Client: My target is a histidine kinase from the Terrabacteria group, possibly just one domain: MREISLHILDIAENAIRAGASRIGIEVEADRQADTLTVTVRDDGCGMPPEILAGVKDPFVTTRTERRVGLGLPLLAANCEATGGSLDVQSKPGGGTTVKAVFGLSHIDRPPMGALHETIRALAAGNEDRRITLRVRSEKGDFEFDSDTVKAALDGVPLSSPLVAEWLKEHLREGIAGALELD

My starting minibinder is: QKMSKNFQRQAIDLIQKFIDLGGDLDALSEEDQENLYIFVNLIKFYYPEEVKGDVMEKILEQVKKKRAE

Folding the sequences together gives this model.
């Protein structure tokens, strides 16, 4: 079963290929509604309606759709297996927003995985882009903005070994404190 | 959000080395100077309650002068 953090990585890599300068990732656990919602927004080139219409269909496969929507049919199936859903909004020149909803307590919900490492790797490997994360639940609210970290470090690369180690722990603690998934 | 114990220990060790060498940034290796710069900027921004005394500001002043060169 593919972890949610790897789905997020796949979507973010598609956003990079789409020329995104900004990729925003949001994760919200709502224990009252019993939902885990993952939203990935980008400002890339987007998709025309004819491509968008088939992006969740596992039986519509082309090299073009593979490049644009790789993994979205699997993500949609994983959401639906928990009583959730996948929504994709996109238009040419208007970027793409992927919103995945899972049943939070559902036994078939994929694990989150190492979200802290996904975000660290995206930020360190894409210093020319703005990578943001917001994680929130009833337990807390954690924000990360790669531009803020770069500004605080005053020219030191995010890939620097000491920064990478600090960032890994900073993200891990912030995500865990805000989300507290069992 | 508190500093991890490993990060804190590394920062304290390097700050103490700076002090032991007379509070002179140029007495540190280039690697230690860069690491000290990283520690000081992260502590100032993310752990402002941990900024105590004038040692941190002395380090920042020397680093700013050196990087402006």
């Amino acid at each position: 079963m593919r972890e949610i953090s790897l789905h997020i990585l796949d979507i973010a890599e598609n956003a990079i290929r789409a020329g995104a300068s900004r990729i925003g990732i949001e994760v919200e656990a709502d224990r009252q509604a019993d939902t885990l919602t993952v939203t990935v927004r980008d400002d890339g080139c987007g998709m025309p309606p004819e491509i968008l219409a088939g992006v969740k269909d596992p039986f519509v496969t082309t090299r073009t759709e593979r490049r644009v929507g790789l993994g979205l049919p699997l993500l949609a199936a994983n959401c639906e297996a928990t009583g959730g859903s996948l929504d994709v909004q996109s238009k040419p020149g208007g970027g793409t927003t992927v919103k995945a909803v899972f049943g939070l307590s559902h036994i078939d919900r994929p694990p989150m995985g190492a979200l802290h490492e996904t975000i660290r790797a995206l930020a360190a490997g894409n210093e020319d882009r703005r990578i943001t994360l917001r994680v929130r639940s009833e337990k807390g609210d954690f924000e990360f903005d790669s531009d803020t970290v770069k500004a605080a470090l005053d020219g030191v690369p995010l890939s620097s070994p000491l920064v990478a180690e600090w960032l890994k722990e900073h993200l891990r603690e912030g995500i865990a404190g805000a989300l507290e998934l069992d | 959000q508190k500093m991890s114990k490993n990060f804190q220990r590394q920062a304290i060790d390097l700050i103490q080395k700076f002090i032991d060498l007379g509070g002179d940034l140029d007495a540190l290796s280039e690697e230690d100077q860069e690491n000290l710069y990283i520690f000081v900027n992260l502590i100032k921004f993310y752990y402002p309650e941990e900024v105590k005394g004038d040692v941190m500001e002395k380090i920042l002043e020397q680093v700013k002068k050196k990087r402006a060169e």

Consultant: The structures and binding effects are all predictions, so they may be mistaken.

Client: What happens with F7Y and N41F in the binder?

Consultant: Predicted binding is far weaker. F7, in helix 1, rests against target W166, while N41, in helix 2, only grazes target A152 and L153. The variant has no reliable placement, so neither substitution can be singled out.

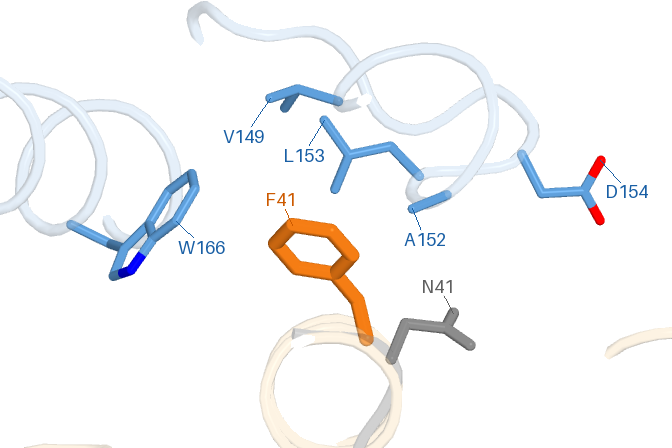
N41F beside target A152 and L153, with the old side chain gray, the new one orange and target residues blue. The close-ups each come from a single predicted structure, whose polar contacts are dashed; the text follows the consensus of the predictions, so the two can differ.

Client: And S4N, Y37K and Y46D?

Consultant: Predicted affinity is lower. Loop residue N4 gains contact with target E169, but helix 2 gives up two aromatic rings. K37 loses tyrosine's hydrogen bond to target D154, and D46 reaches target W166 without covering H170 as Y46 does.

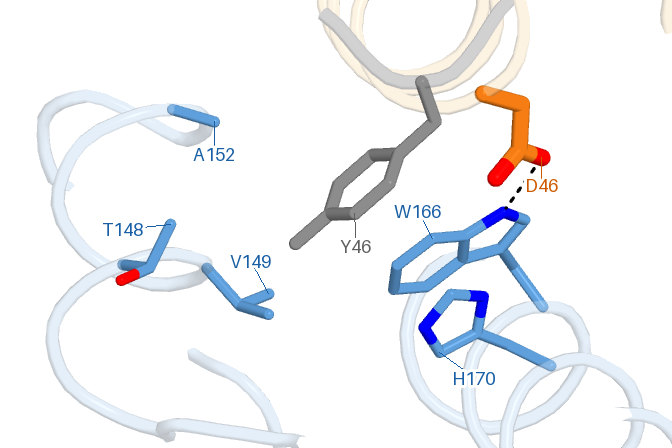
Y46D near target W166 and H170.

Client: How about K2S with L42W?

Consultant: This is expected to be a much weaker binder, with no dependable pose. Loop residue K2 only brushes target E173, whereas L42 sits against target L153 and W166, where tryptophan may be too bulky.

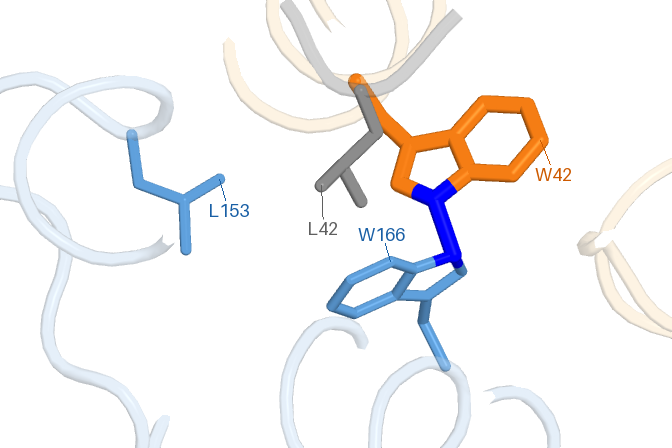
L42W with target L153 and W166.

Client: What about F7N and I38N?

Consultant: The pair is predicted to be strongly deleterious, and the binding pose is uncertain. Polar amides replace F7, against target W166, and helix 2's I38, against target V156, L162 and V163, plausibly removing too much hydrophobic contact.

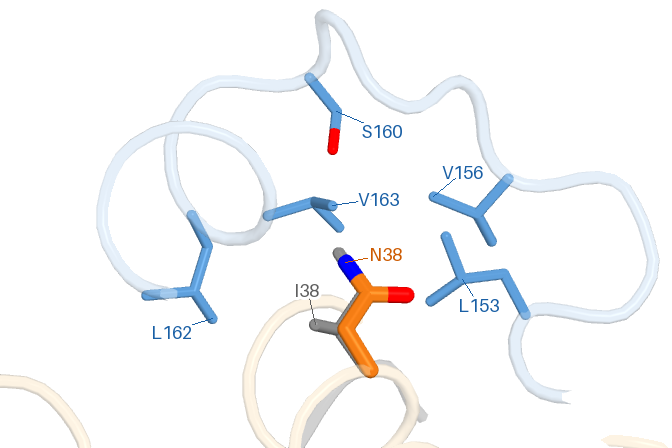
I38N near target V156, L162 and V163.

Client: Suppose I make N6D and N41L?

Consultant: Predicted affinity is much higher, and this design becomes the reference. Leucine settles against target L153, a nonpolar partner that asparagine hardly reaches. Position 6, in helix 1, makes no lasting target contact either way, so L41 is the likelier cause, though it is not isolated.

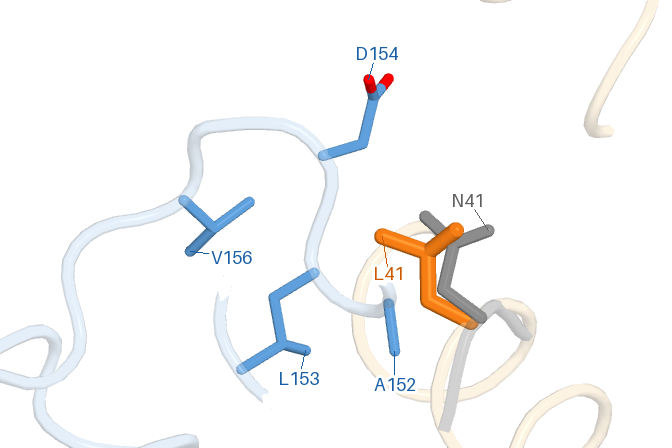
N41L beside target A152 and L153.

Client: From there, G23L, L41N and Y46Q?

Consultant: Predicted binding is weaker. N41 exchanges target L153 for A152. Y46 both hydrogen-bonds to and lies against target W166 and H170, but glutamine keeps only the bond to W166. Loop position 23 stays out of the interface.

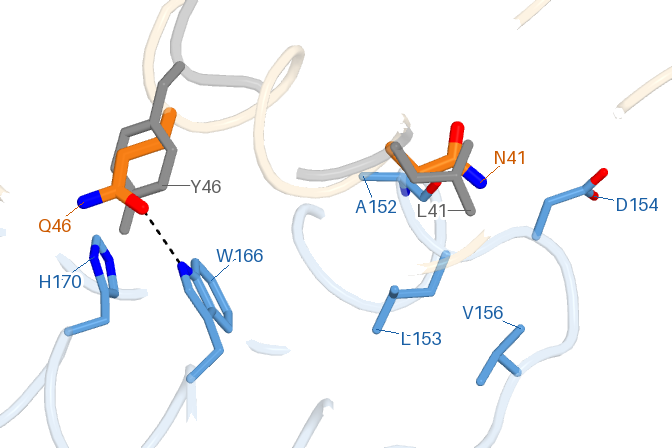
Y46Q and L41N with target A152, L153, W166 and H170.

Client: What do Q1F, L42P and F45L do?

Consultant: They lower predicted affinity sharply, leaving no trustworthy pose. In the reference, loop residue Q1 touches target F142 and H170, and helix 2's F45 covers target A152 and W166. Proline may distort that helix where L42 meets the target, though the other substitutions could contribute.

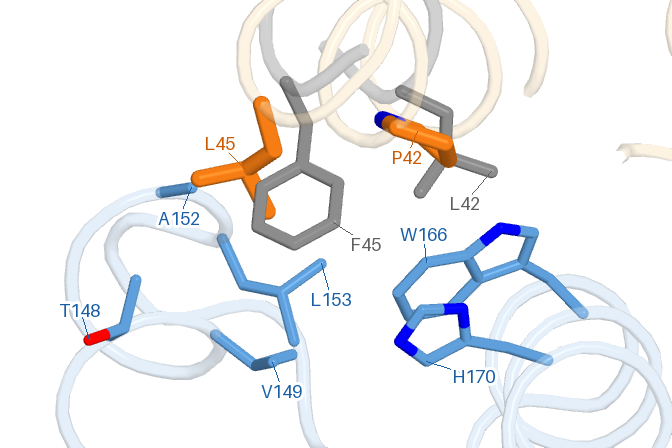
F45L and L42P near target A152, L153 and W166.

Client: And I38R, Y46T and R67F?

Consultant: A far weaker binder is expected, and its placement is unclear. Arginine brings charge to I38's hydrophobic site, threonine lacks Y46's ring, and phenylalanine cannot form the salt bridge from R67, in helix 3, to target D154.

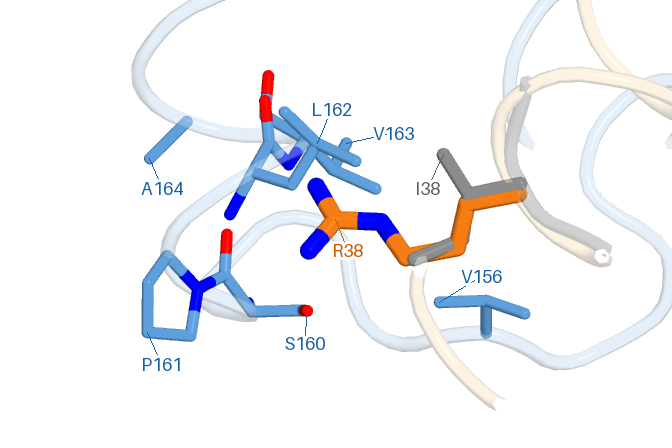
I38R laid onto the earlier design's pose, near target V156, L162 and V163.

Client: How do F7W, Y46F and R67Q fare?

Consultant: They are predicted to be deleterious. W7 loses F7's contact with target L162, and Q67 loses the salt bridge. F46 touches target V149 and W166 but makes neither of tyrosine's hydrogen bonds, suggesting that the hydroxyl matters.

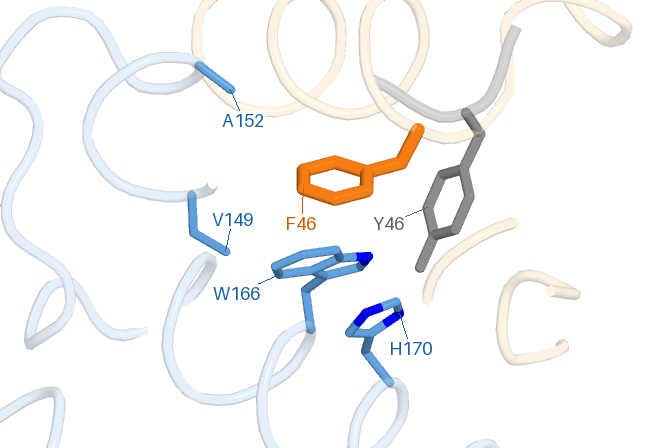
Y46F with target V149, W166 and H170.

Client: What of F39M, F45Y and Y46E?

Consultant: Predicted affinity falls. In helix 2, M39 retains contact with target L162, and Y45 adds target T148 and V149. E46 preserves both hydrogen bonds but no longer lies against target H170, so those bonds alone may be insufficient.

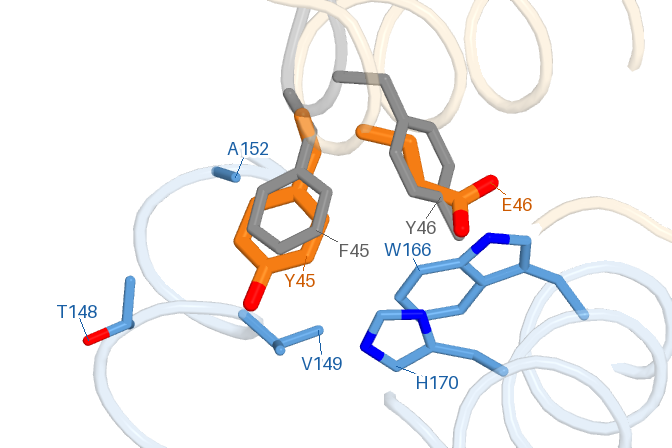
F45Y and Y46E near target T148, V149, W166 and H170.

Client: Then Q1M, F7L and Y46D?

Consultant: Binding is predicted to be much weaker. M1 loses contact with target F142, L7 with target L162, and D46 with target H170. The shorter side chains at 7 and 46 may leave the surface around target W166 poorly covered.

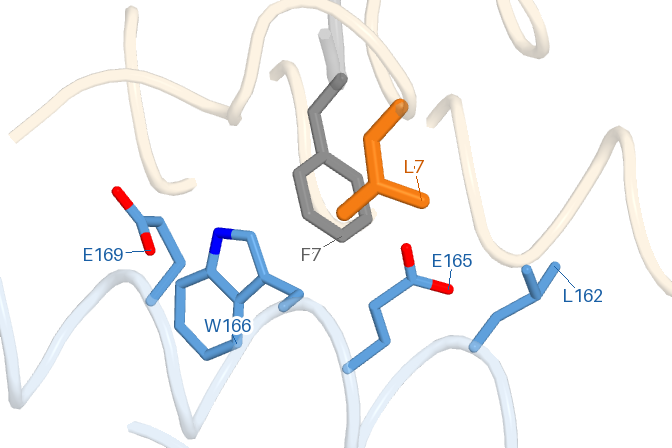
F7L near target L162, E165 and W166.

Client: And F7W with F39M?

Consultant: Predicted affinity is far lower, although both residues keep their target partners. Elsewhere, Y46 loses both hydrogen bonds and F45 leaves target W166. The larger W7 might disturb its neighbors, but M39 could share responsibility.

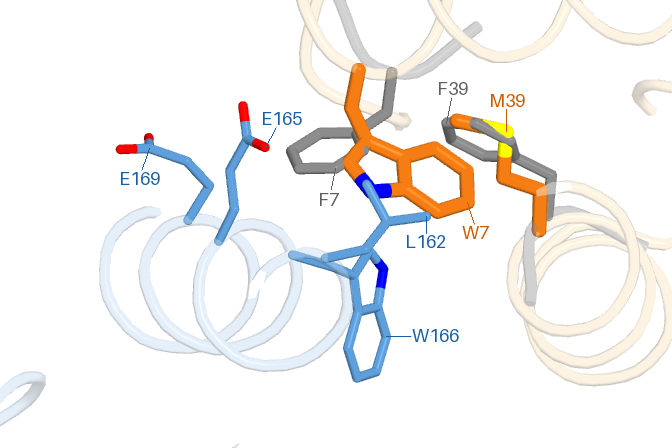
F7W and F39M with target L162, E165 and W166.

Client: How about F7M and L42I?

Consultant: This pair is predicted to be beneficial and becomes the reference. M7 touches target L162 and W166 but drops E165, while I42 keeps W166 and drops L153. Flexible methionine might fit more comfortably, but the contacts do not explain the gain.

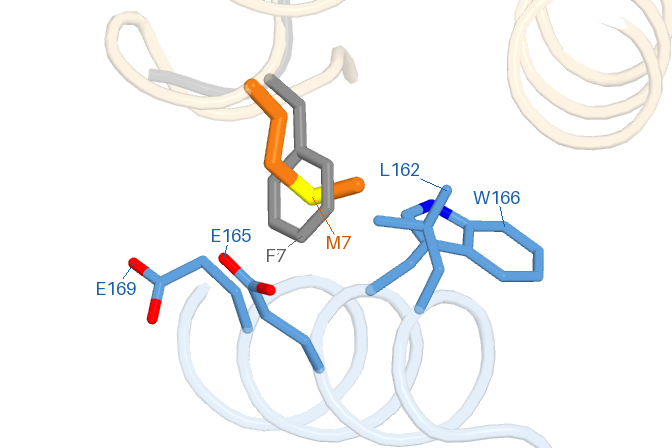
F7M beside target L162, E165 and W166.

Client: What about Q1M, V55D and R67L?

Consultant: Predicted binding is stronger, so all three carry forward into the reference. M1 gives up target F142 and H170, and neighboring K2 takes them over, also meeting target E173. That rearrangement may help, as lysine suits an acidic neighbor. Neither loop residue D55 nor L67 holds a target contact, so the salt bridge appears dispensable.

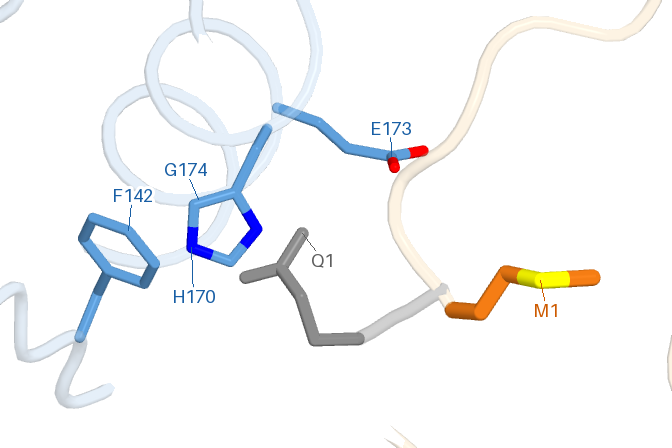
Q1M near target F142, H170 and E173.

Client: And D6E with L41Y?

Consultant: A much weaker binder is expected. E6 remains outside the interface. Y41 extends beyond target L153 to D154 and V156, while binder Y37 loses its hydrogen bond to D154, suggesting crowding.

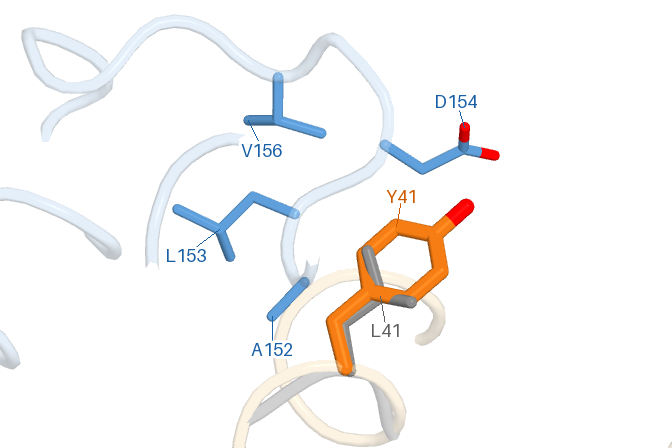
L41Y with target L153, D154 and V156.

Client: What happens with K2A and L41F?

Consultant: Predicted affinity drops steeply. Alanine touches target E169 and H170 but loses lysine's reach to F142, E173 and G174. F41 adds target A152 and W166, yet Y37 again loses its bond to target D154, and F45 leaves target V149 and A152. A ring at 41 seems to displace its neighbors.

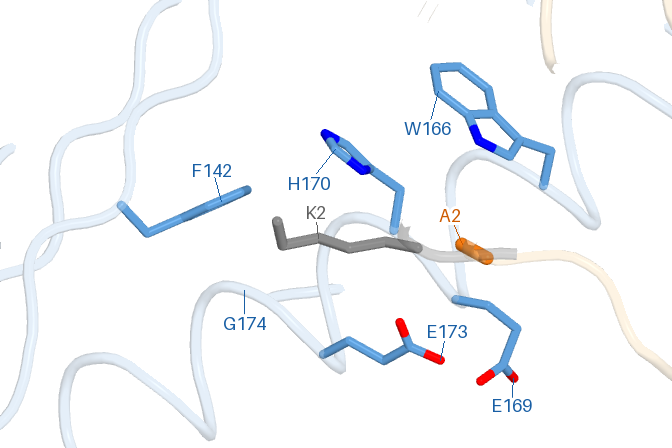
K2A near target F142, E169, H170 and E173.

Client: How do D6N, L41E and Y46N compare?

Consultant: They are predicted to be highly deleterious. N6 only skims target E165. Charged E41 hardly meets the nonpolar target L153, and N46 loses both hydrogen bonds, just grazing target W166. Both probably leave hydrophobic surface uncovered.

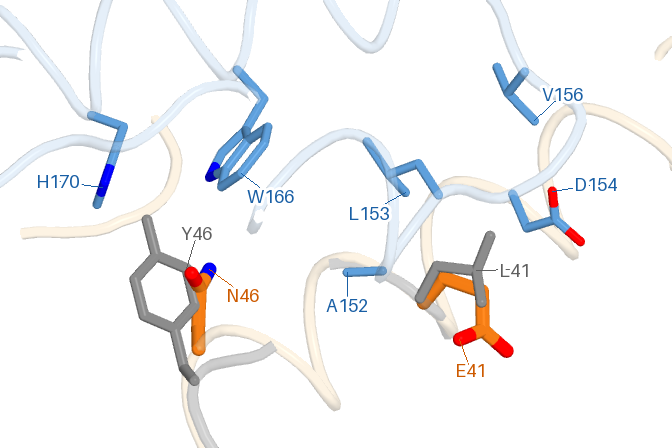
L41E and Y46N near target L153, W166 and H170.

Client: And Q10E with I38T?

Consultant: The pair is predicted to be roughly neutral, so the reference stays. In helix 1, Q10 barely reaches target L162 and E165, and E10 places a like charge near E165. T38 keeps target L162 but loses V156 and V163. The contacts do not explain why this is tolerated.

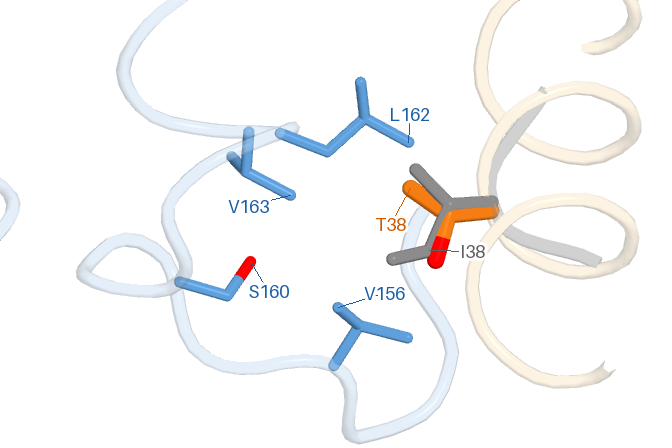
I38T with target V156, L162 and V163.

Client: Which design comes out best?

Consultant: The one carrying Q1M, N6D, F7M, N41L, L42I, V55D and R67L. Its predicted binding is far stronger than the start's, with a confidently modelled interface: MKMSKDMQRQAIDLIQKFIDLGGDLDALSEEDQENLYIFVLIIKFYYPEEVKGDDMEKILEQVKKKLAE

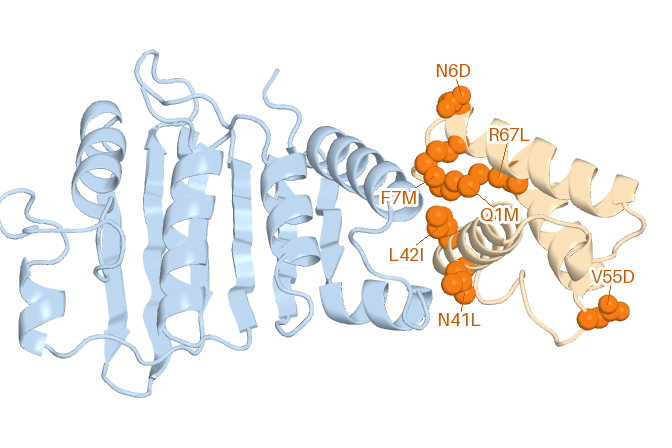
The final complex, with the target pale blue, the binder pale orange and side chains that differ from the start as orange spheres.

Client: So what does this target want?

Consultant: The predictions favor a mostly hydrophobic helix 2 laid across target L153, L162 and W166. That means leucine at 41, isoleucine or leucine at 42, and phenylalanine at 45, with N35, I38 and F39 against L162. Threonine appears tolerable at 38. Tyrosines at 37 and 46 combine ring contact with hydrogen bonds, the first to target D154 and the second to W166 and H170. Outside that helix, the predictions favor methionine at 7 and lysine at 2.

They disfavor designs with aromatic or polar residues at 41, tryptophan at 7 or 42, proline at 42, asparagine or arginine at 38, or any tested replacement of Y46. Because the substitutions come in groups, these preferences remain inferences.